The target was a bacterial toxin of the HicA family, from a type II toxin–antitoxin system. The site combined the end of a helix, the loop leaving it, a neighbouring loop and the edge of the N-terminal helix. The binder was a nanobody of 119 residues.

Target sequence: MTRKAKLYAKARVNPRGLRFAEFVALVKAFGFAFDHQTGSHRIHKHATIGRIVNVQPASDGKAKAVQVRAFLAIIERYGLSLEDEG

Starting nanobody: QVQLVESGGGLVQAGGSLRLSCGASGTISNIYYMGWYRQASGKQRELVASILSDGGTVYADSVKGRFTISRDNAKNTVYLQMNSLKPEDTAVYYCKATELSGGGTYPYWGQGTQVTVSS

Co-folded model of the target and the binder:
């Protein structure tokens, strides 16, 4: 299982356990790219589906669970897949 | 191995209609997502419409009210009914299917079918 696949599995099993850097890596692994930042809000955009994902650190250095769950819903809704998509 | 085959593209006058079809073949157990994307010359590929196995749909704002996506799960086939076509709908249209397998999601893409809308 690749590092990116392990991150995806971790996010599905325990959204609250994902560190901020892990969530950023996972968002990029699904084809989102950093677009801009407003305050603590780091906005990533997927050019093909036209959706954005907001990524902010929680006070404990983890990702915000609500943002992880919202991201997972986007993955499911738009049929996105990890890297190396043709 | 899944193979996607698009059909139904062609040349049509503005205001006309086309129906695209995409069949998924091969040994697949769980295609939960099927969708249509398009790429006009010199532009990035964009989502047009998608449909989940439970019937949930998404449409790009530019096609809402004109295009309708539907799905025949028994045939592993997705359709795109395109009405009131405009020259700006001219593009290569690609079918996508996403398989859920082994804790992961796996995409399959068709080779594309050309849609040309003349004024």
């Amino acid at each position: 299982m690749t590092r990116k696949a392990k991150l995806y599995a971790k996010a599905r099993v325990n959204p609250r356990g994902l560190r901020f850097a892990e969530f950023v890596a996972l968002v990029k692994a699904f084809g989102f790219a950093f677009d801009h930042q407003t305050g603590s809000h780091r906005i990533h955009k997927h050019a093909t589906i036209g959706r954005i994902v907001n990524v902010q650190p929680a006070s404990d250095g983890k990702a915000k669970a609500v943002q992880v769950r919202a991201f997972l819903a986007i993955i499911e809704r738009y049929g996105l897949s990890l890297e190396d998509e043709g | 191995q899944v193979q996607l085959v698009e059909s139904g593209g062609g040349l049509v006058q503005a205001g006309g209609s086309l129906r695209l079809s995409c069949g998924a073949s091969g040994t697949i157990s769980n295609i939960y997502y099927m969708g249509w994307y398009r790429q006009a010359s010199g532009k990035q590929r964009e989502l047009v419409a998608s449909i989940l196995s439970d019937g949930g749909t998404v449409y790009a704002d530019s096609v809402k009210g004109r295009f309708t996506i539907s799905r025949d799960n028994a045939k592993n086939t997705v359709y795109l009914q395109m009405n009131s076509l405009k020259p700006e709908d001219t593009a290569v249209y690609y079918c996508k299917a996403t398989e859920l397998s082994g804790g992961g999601t796996y995409p399959y893409w068709g080779q594309g079918t050309q849609v040309t809308v003349s004024s």

Residues are numbered sequentially along each chain, not by an antibody scheme. All structures and binding outcomes here were predicted by computer, not measured.

In the starting model, the binder's CDR1 and CDR2 lay against target residues Glu76 to Gly79, its CDR3 reached Gly79 to Ser81 and Arg12, and its framework met Thr48 and Tyr78. Each candidate carried one or more replacements in the binder and was compared with the reference, the best design up to that point.

## Candidate 1: positions 50 and 56

S50E with G56A sharply decreased predicted affinity. Both CDR2 residues had only grazed the target's Arg77, and the candidate could not be placed on the target with confidence. A nearby arginine was evidently no guarantee that an added glutamate would help, though either replacement could have been responsible.

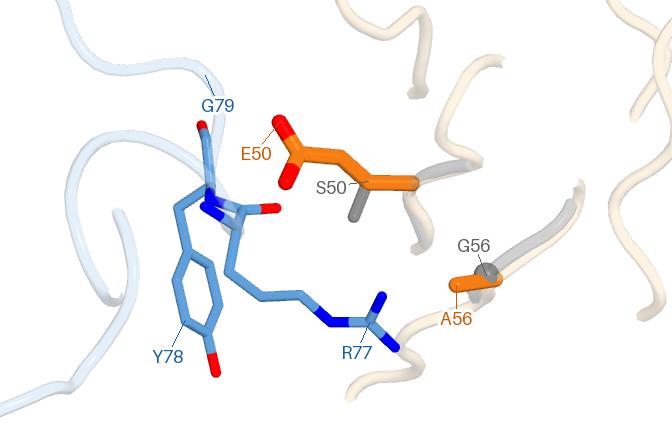
S50E and G56A overlaid on the reference pose near target Arg77, Tyr78 and Gly79, with old side chains gray, new ones orange and target residues blue. These views use one predicted model apiece and draw its polar contacts as dashes; the text follows the consensus of the predictions, so the two can differ.

## Candidate 2: position 58

V58D was predicted to diminish binding. The binder's Val58 had rested against the target's Arg77 and Tyr78, and with aspartate no reliable pose emerged. This suggested that nonpolar contact there was worth more than a charge complementary to the arginine.

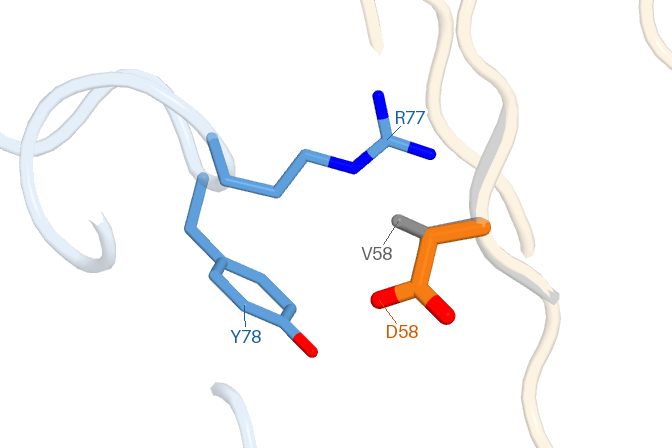
V58D overlaid on the reference pose beside target Arg77 and Tyr78.

## Candidate 3: positions 54 and 107

Predicted affinity fell steeply with D54S and P107S. The binder's Asp54 had made no steady target contact, while its Pro107 had leaned on the target's Ser81. The candidate's placement was uncertain, so contacts could not explain the loss.

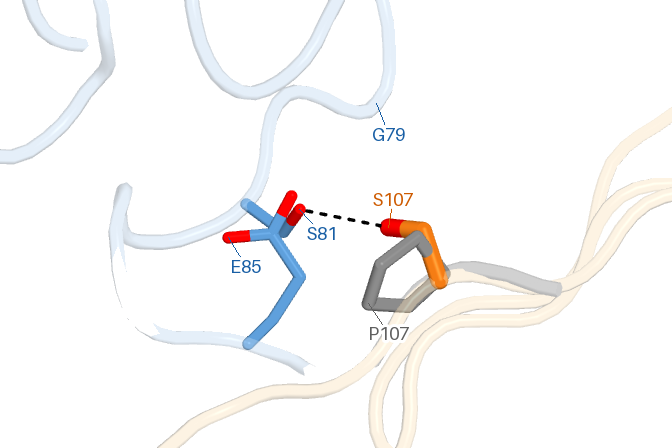
P107S near target Gly79, Ser81 and Glu85.

## Candidate 4: positions 96, 98 and 107

K96D, T98Q and P107R together were predicted to diminish binding greatly, and gave no dependable pose. The binder's Lys96 and Thr98 had both hydrogen-bonded to the backbone of the target's Gly79. Aspartate cannot normally donate such a bond and glutamine has a different reach, so this anchor may have failed, though Pro107's contact was altered too.

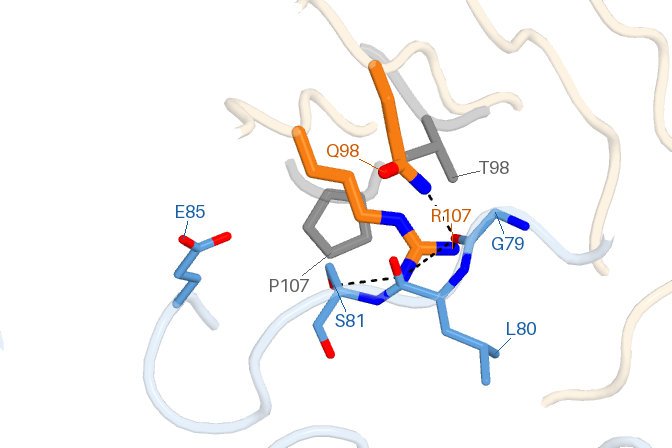
P107R and T98Q near target Gly79, Leu80 and Ser81.

## Candidate 5: positions 52 and 56

L52G with G56A brought a large decrease in predicted affinity, and the binding mode became uncertain. Glycine removed the leucine side chain that had lain against the target's Arg77. However, G56A had now appeared in two weaker candidates and was equally suspect.

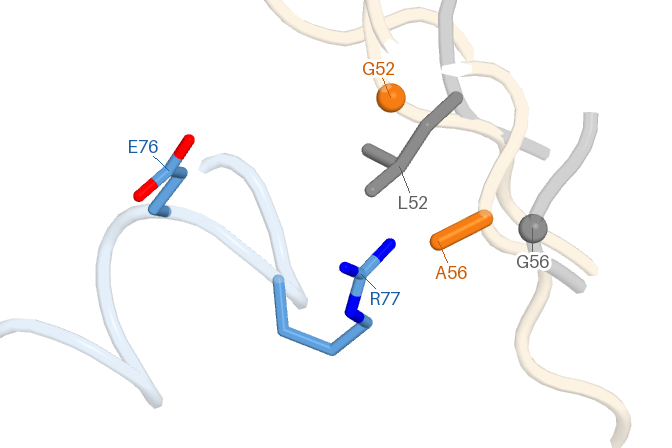
L52G and G56A beside target Glu76 and Arg77.

## Candidate 6: positions 58, 98 and 107

Combining V58I, T98D and P107Y strongly decreased predicted affinity. No trustworthy complex was obtained. Isoleucine preserved the nonpolar character next to the target's Tyr78, but aspartate removed the hydroxyl that had bonded to Gly79, and tyrosine added bulk beside Ser81. Their effects could not be separated.

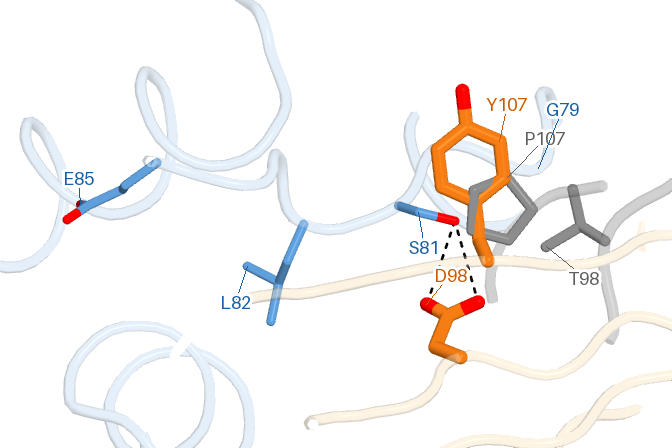
P107Y and T98D near target Gly79, Ser81 and Leu82.

## Candidate 7: positions 105 and 107

T105P with P107S was predicted to boost binding. The binder's Thr105 had hydrogen-bonded to the backbone of the target's Leu80 and touched Ser81. Proline gave up that bond but added contact with the aromatic Tyr8 and Phe30, suitable partners for its nonpolar ring. The new Ser107 hydrogen-bonded to the target's Ser81 and Gly79 backbone, while the binder's Gly103 lost a backbone bond to Arg12.

P107S had also been part of candidate 3, so its value could not be judged apart from its companion. This candidate became the reference.

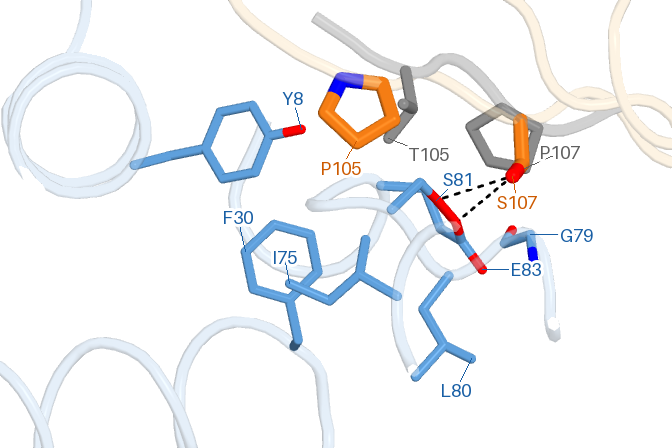
T105P and P107S among target Tyr8, Phe30, Gly79 and Ser81.

## Candidate 8: positions 52, 58 and 107

L52V, V58E and S107L were predicted to diminish binding severely, leaving the pose unresolved. Leucine could not make Ser107's side-chain hydrogen bonds, and glutamate put an acid beside the target's Tyr78, echoing V58D. Both were plausible causes, whereas Leu52 had only skimmed the target in this reference.

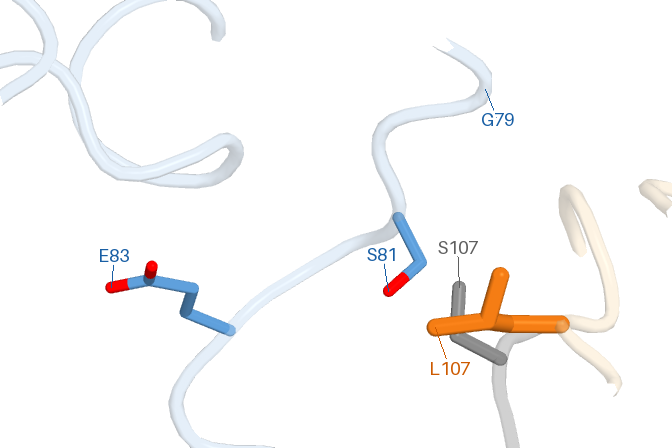
S107L near target Gly79, Ser81 and Glu83.

## Candidate 9: positions 52, 98 and 100

With L52Y, T98L and L100F, predicted affinity decreased drastically and no convincing placement was found. The binder's Leu52 and Leu100 had contributed little or no contact. Loss of Thr98's bond to the target's Gly79 was one possible cause, and crowding by the new rings another.

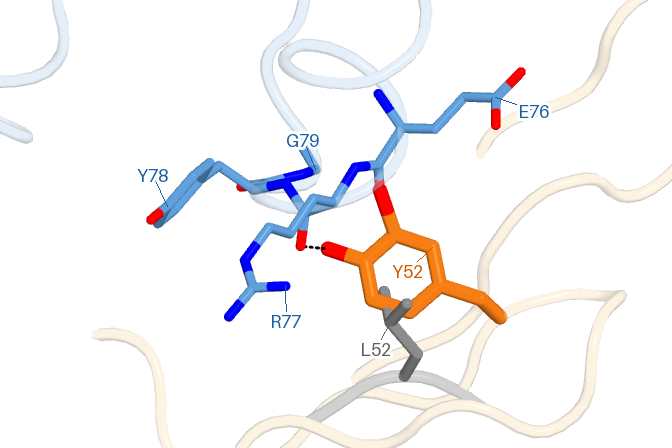
L52Y beside target Glu76, Arg77 and Tyr78.

## Candidate 10: position 103

G103K left predicted affinity essentially unchanged. The binder's glycine had brushed the target's Ala5 and Leu82, and lysine merely brushed Tyr8. The longer side chain apparently found no real partner, and the reference was retained.

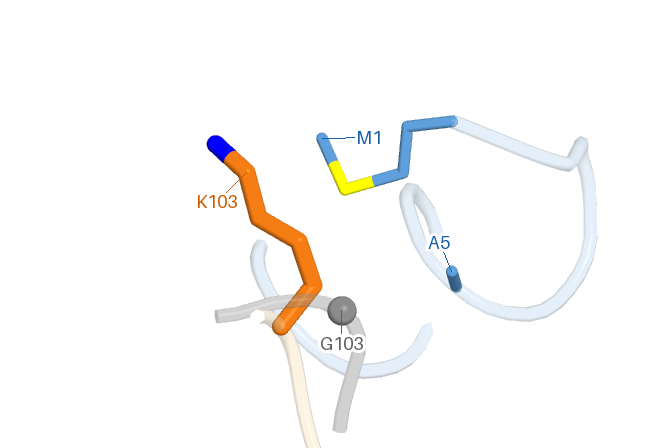
G103K near target Met1 and Ala5.

## Candidate 11: position 104

G104L increased predicted affinity. Where the binder's glycine had scarcely reached the target's Tyr8, leucine settled against both Tyr8 and Ala5. As the only replacement, it earned the credit, probably by covering nonpolar surface on the N-terminal helix. This candidate became the reference.

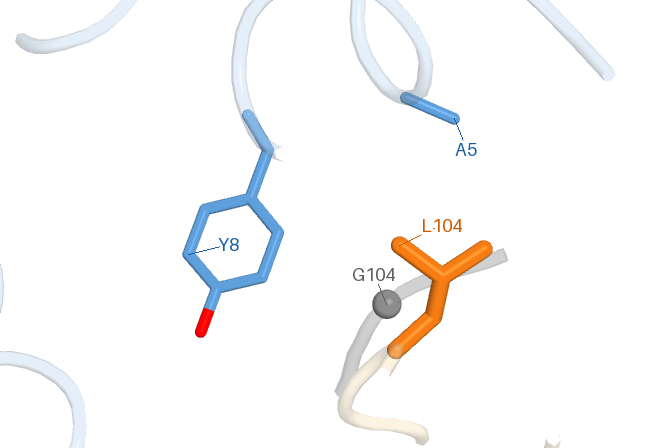
G104L against target Ala5 and Tyr8.

## Candidate 12: positions 58 and 105

V58A with P105F was predicted to diminish binding markedly. Alanine kept only a faint touch on the target's Arg77 and Tyr78. Phenylalanine left Tyr8 and Phe30 for Ile75, Glu76 and Gly79, perhaps because it was too large for proline's niche.

The binder's Tyr32 gained a bond to the Glu76 backbone, but its Ser107 lost the bond to Gly79 and its Tyr33 lost contact with Arg77. Either replacement could have driven the decline.

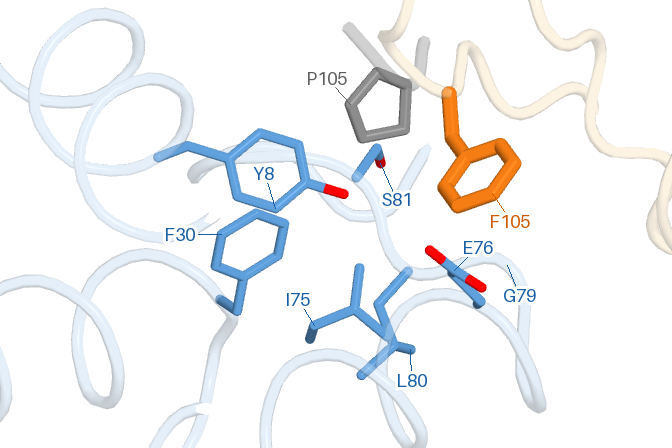
P105F among target Tyr8, Phe30, Ile75 and Glu76.

## Candidate 13: positions 30, 99 and 100

N30G, E99V and L100Y together were predicted to boost binding. Binder positions 30 and 99 had no steady target contact before or after, and Tyr100 newly but lightly touched the target's Tyr8, Ile75 and Glu76. The binder's Tyr32 gained a hydrogen bond to the Glu76 backbone, while Tyr33 lost contact with Arg77. These small shifts did not clearly explain the gain. All three replacements passed into the new reference.

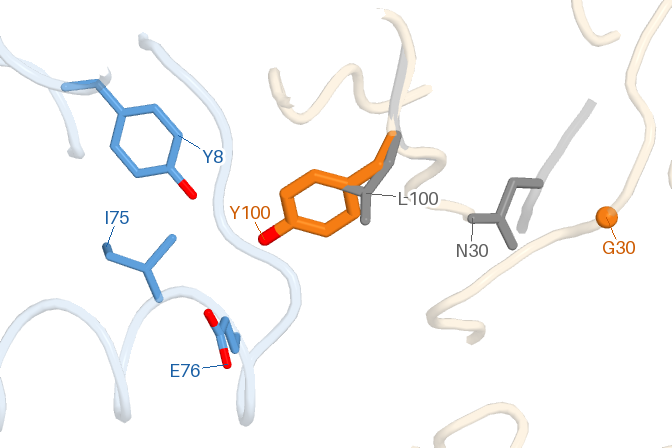
L100Y and N30G, with target Tyr8, Ile75 and Glu76.

## Candidate 14: position 33

Y33W decreased predicted affinity. Tryptophan kept tyrosine's contacts with the target's Tyr78 and Gly79 and added a hydrogen bond to the Arg77 backbone, but the binder's Tyr32 lost its bond to Glu76. The larger ring may have displaced its neighbour.

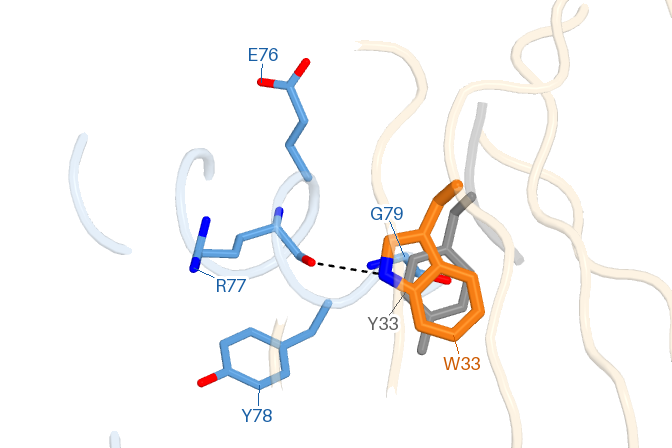
Y33W beside target Glu76, Arg77, Tyr78 and Gly79.

## Candidate 15: position 105

Predicted affinity stayed about level with P105Q. Glutamine gave up proline's contact with the target's Phe30, kept Tyr8 and Ser81, and hydrogen-bonded to Tyr8 and Glu76. Elsewhere, the binder's Lys96 formed a salt bridge with Asp84 and its Tyr106 met Glu83, while Tyr32 lost its bond to Glu76. Gains and losses seemed to cancel, and proline was kept.

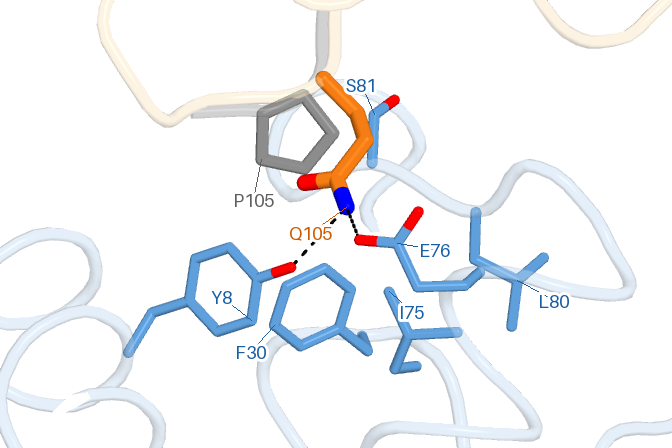
P105Q among target Tyr8, Phe30, Glu76 and Ser81.

## Candidate 16: positions 103, 106 and 107

G103I, Y106L and S107P were predicted to diminish binding. Isoleucine added contact with the target's Ala9 and Arg12 and kept the backbone bond to Arg12, which Gly103 had by then regained. Position 106 remained marginal. Proline traded Ser107's hydrogen bond to the target's Ser81 for simple contact, a likely but unisolated cost.

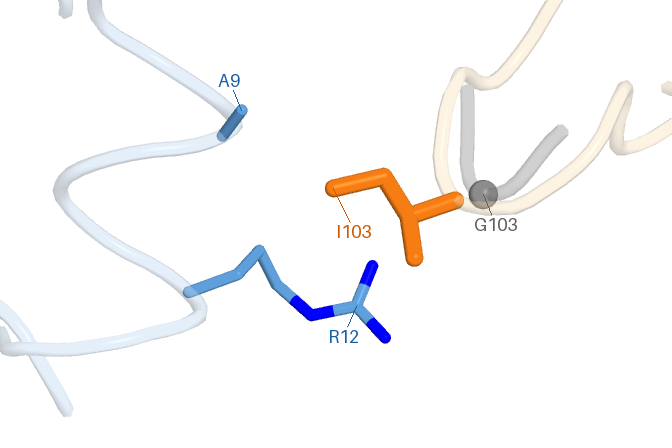
G103I beside target Ala9 and Arg12.

## Candidate 17: positions 96, 98 and 105

K96T, T98V and P105A caused a large decrease in predicted affinity, with no credible pose. Threonine was probably too short to reproduce Lys96's bond to the target's Gly79, valine lacked Thr98's hydroxyl, and alanine offered Tyr8 and Phe30 less surface than proline had.

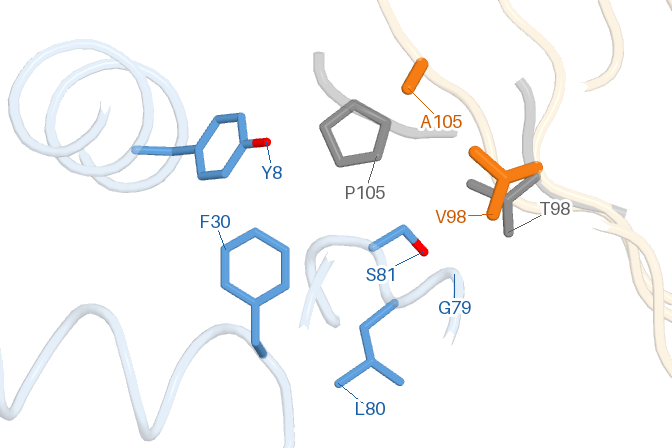
P105A and T98V overlaid on the reference pose near target Tyr8, Phe30 and Gly79.

## The resulting design

Candidate 13 was the best design overall, carrying N30G, E99V, L100Y, G104L, T105P and P107S. Its predicted affinity was far above that of the starting nanobody, and its interface was modelled with confidence.

Final nanobody: QVQLVESGGGLVQAGGSLRLSCGASGTISGIYYMGWYRQASGKQRELVASILSDGGTVYADSVKGRFTISRDNAKNTVYLQMNSLKPEDTAVYYCKATVYSGGLPYSYWGQGTQVTVSS

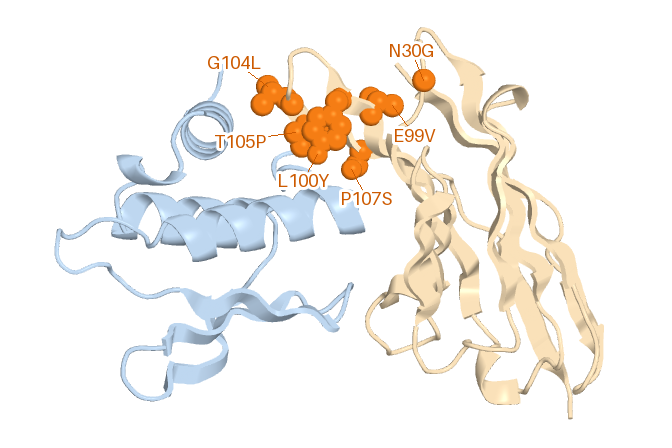
The final complex, with the target pale blue, the binder pale orange and side chains that differ from the start as orange spheres.

## What the target asked of a binder

The predictions favored a core of backbone recognition. The binder's Lys96 and Thr98 bonded to the target's Gly79, Tyr32 to Glu76, Thr57 to Arg77, Leu47 to Thr48 and Gly103 to Arg12. Every candidate that replaced Lys96 or Thr98 fared much worse, although neither was changed alone.

Around that core, the models preferred valine at binder position 58 and tyrosine at 33 against the target's Tyr78, and leucine at 104 against Ala5 and Tyr8. Position 105 accepted proline or glutamine beside Tyr8, and a small hydrogen-bonding serine at 107 accompanied the best designs. Position 103 tolerated lysine without benefit.

The predictions argued against aspartate at 58 and tryptophan at 33 and, on combined replacements only, against alanine at 56, phenylalanine at 105 and the loss of hydrogen-bond donors to the target's Gly79.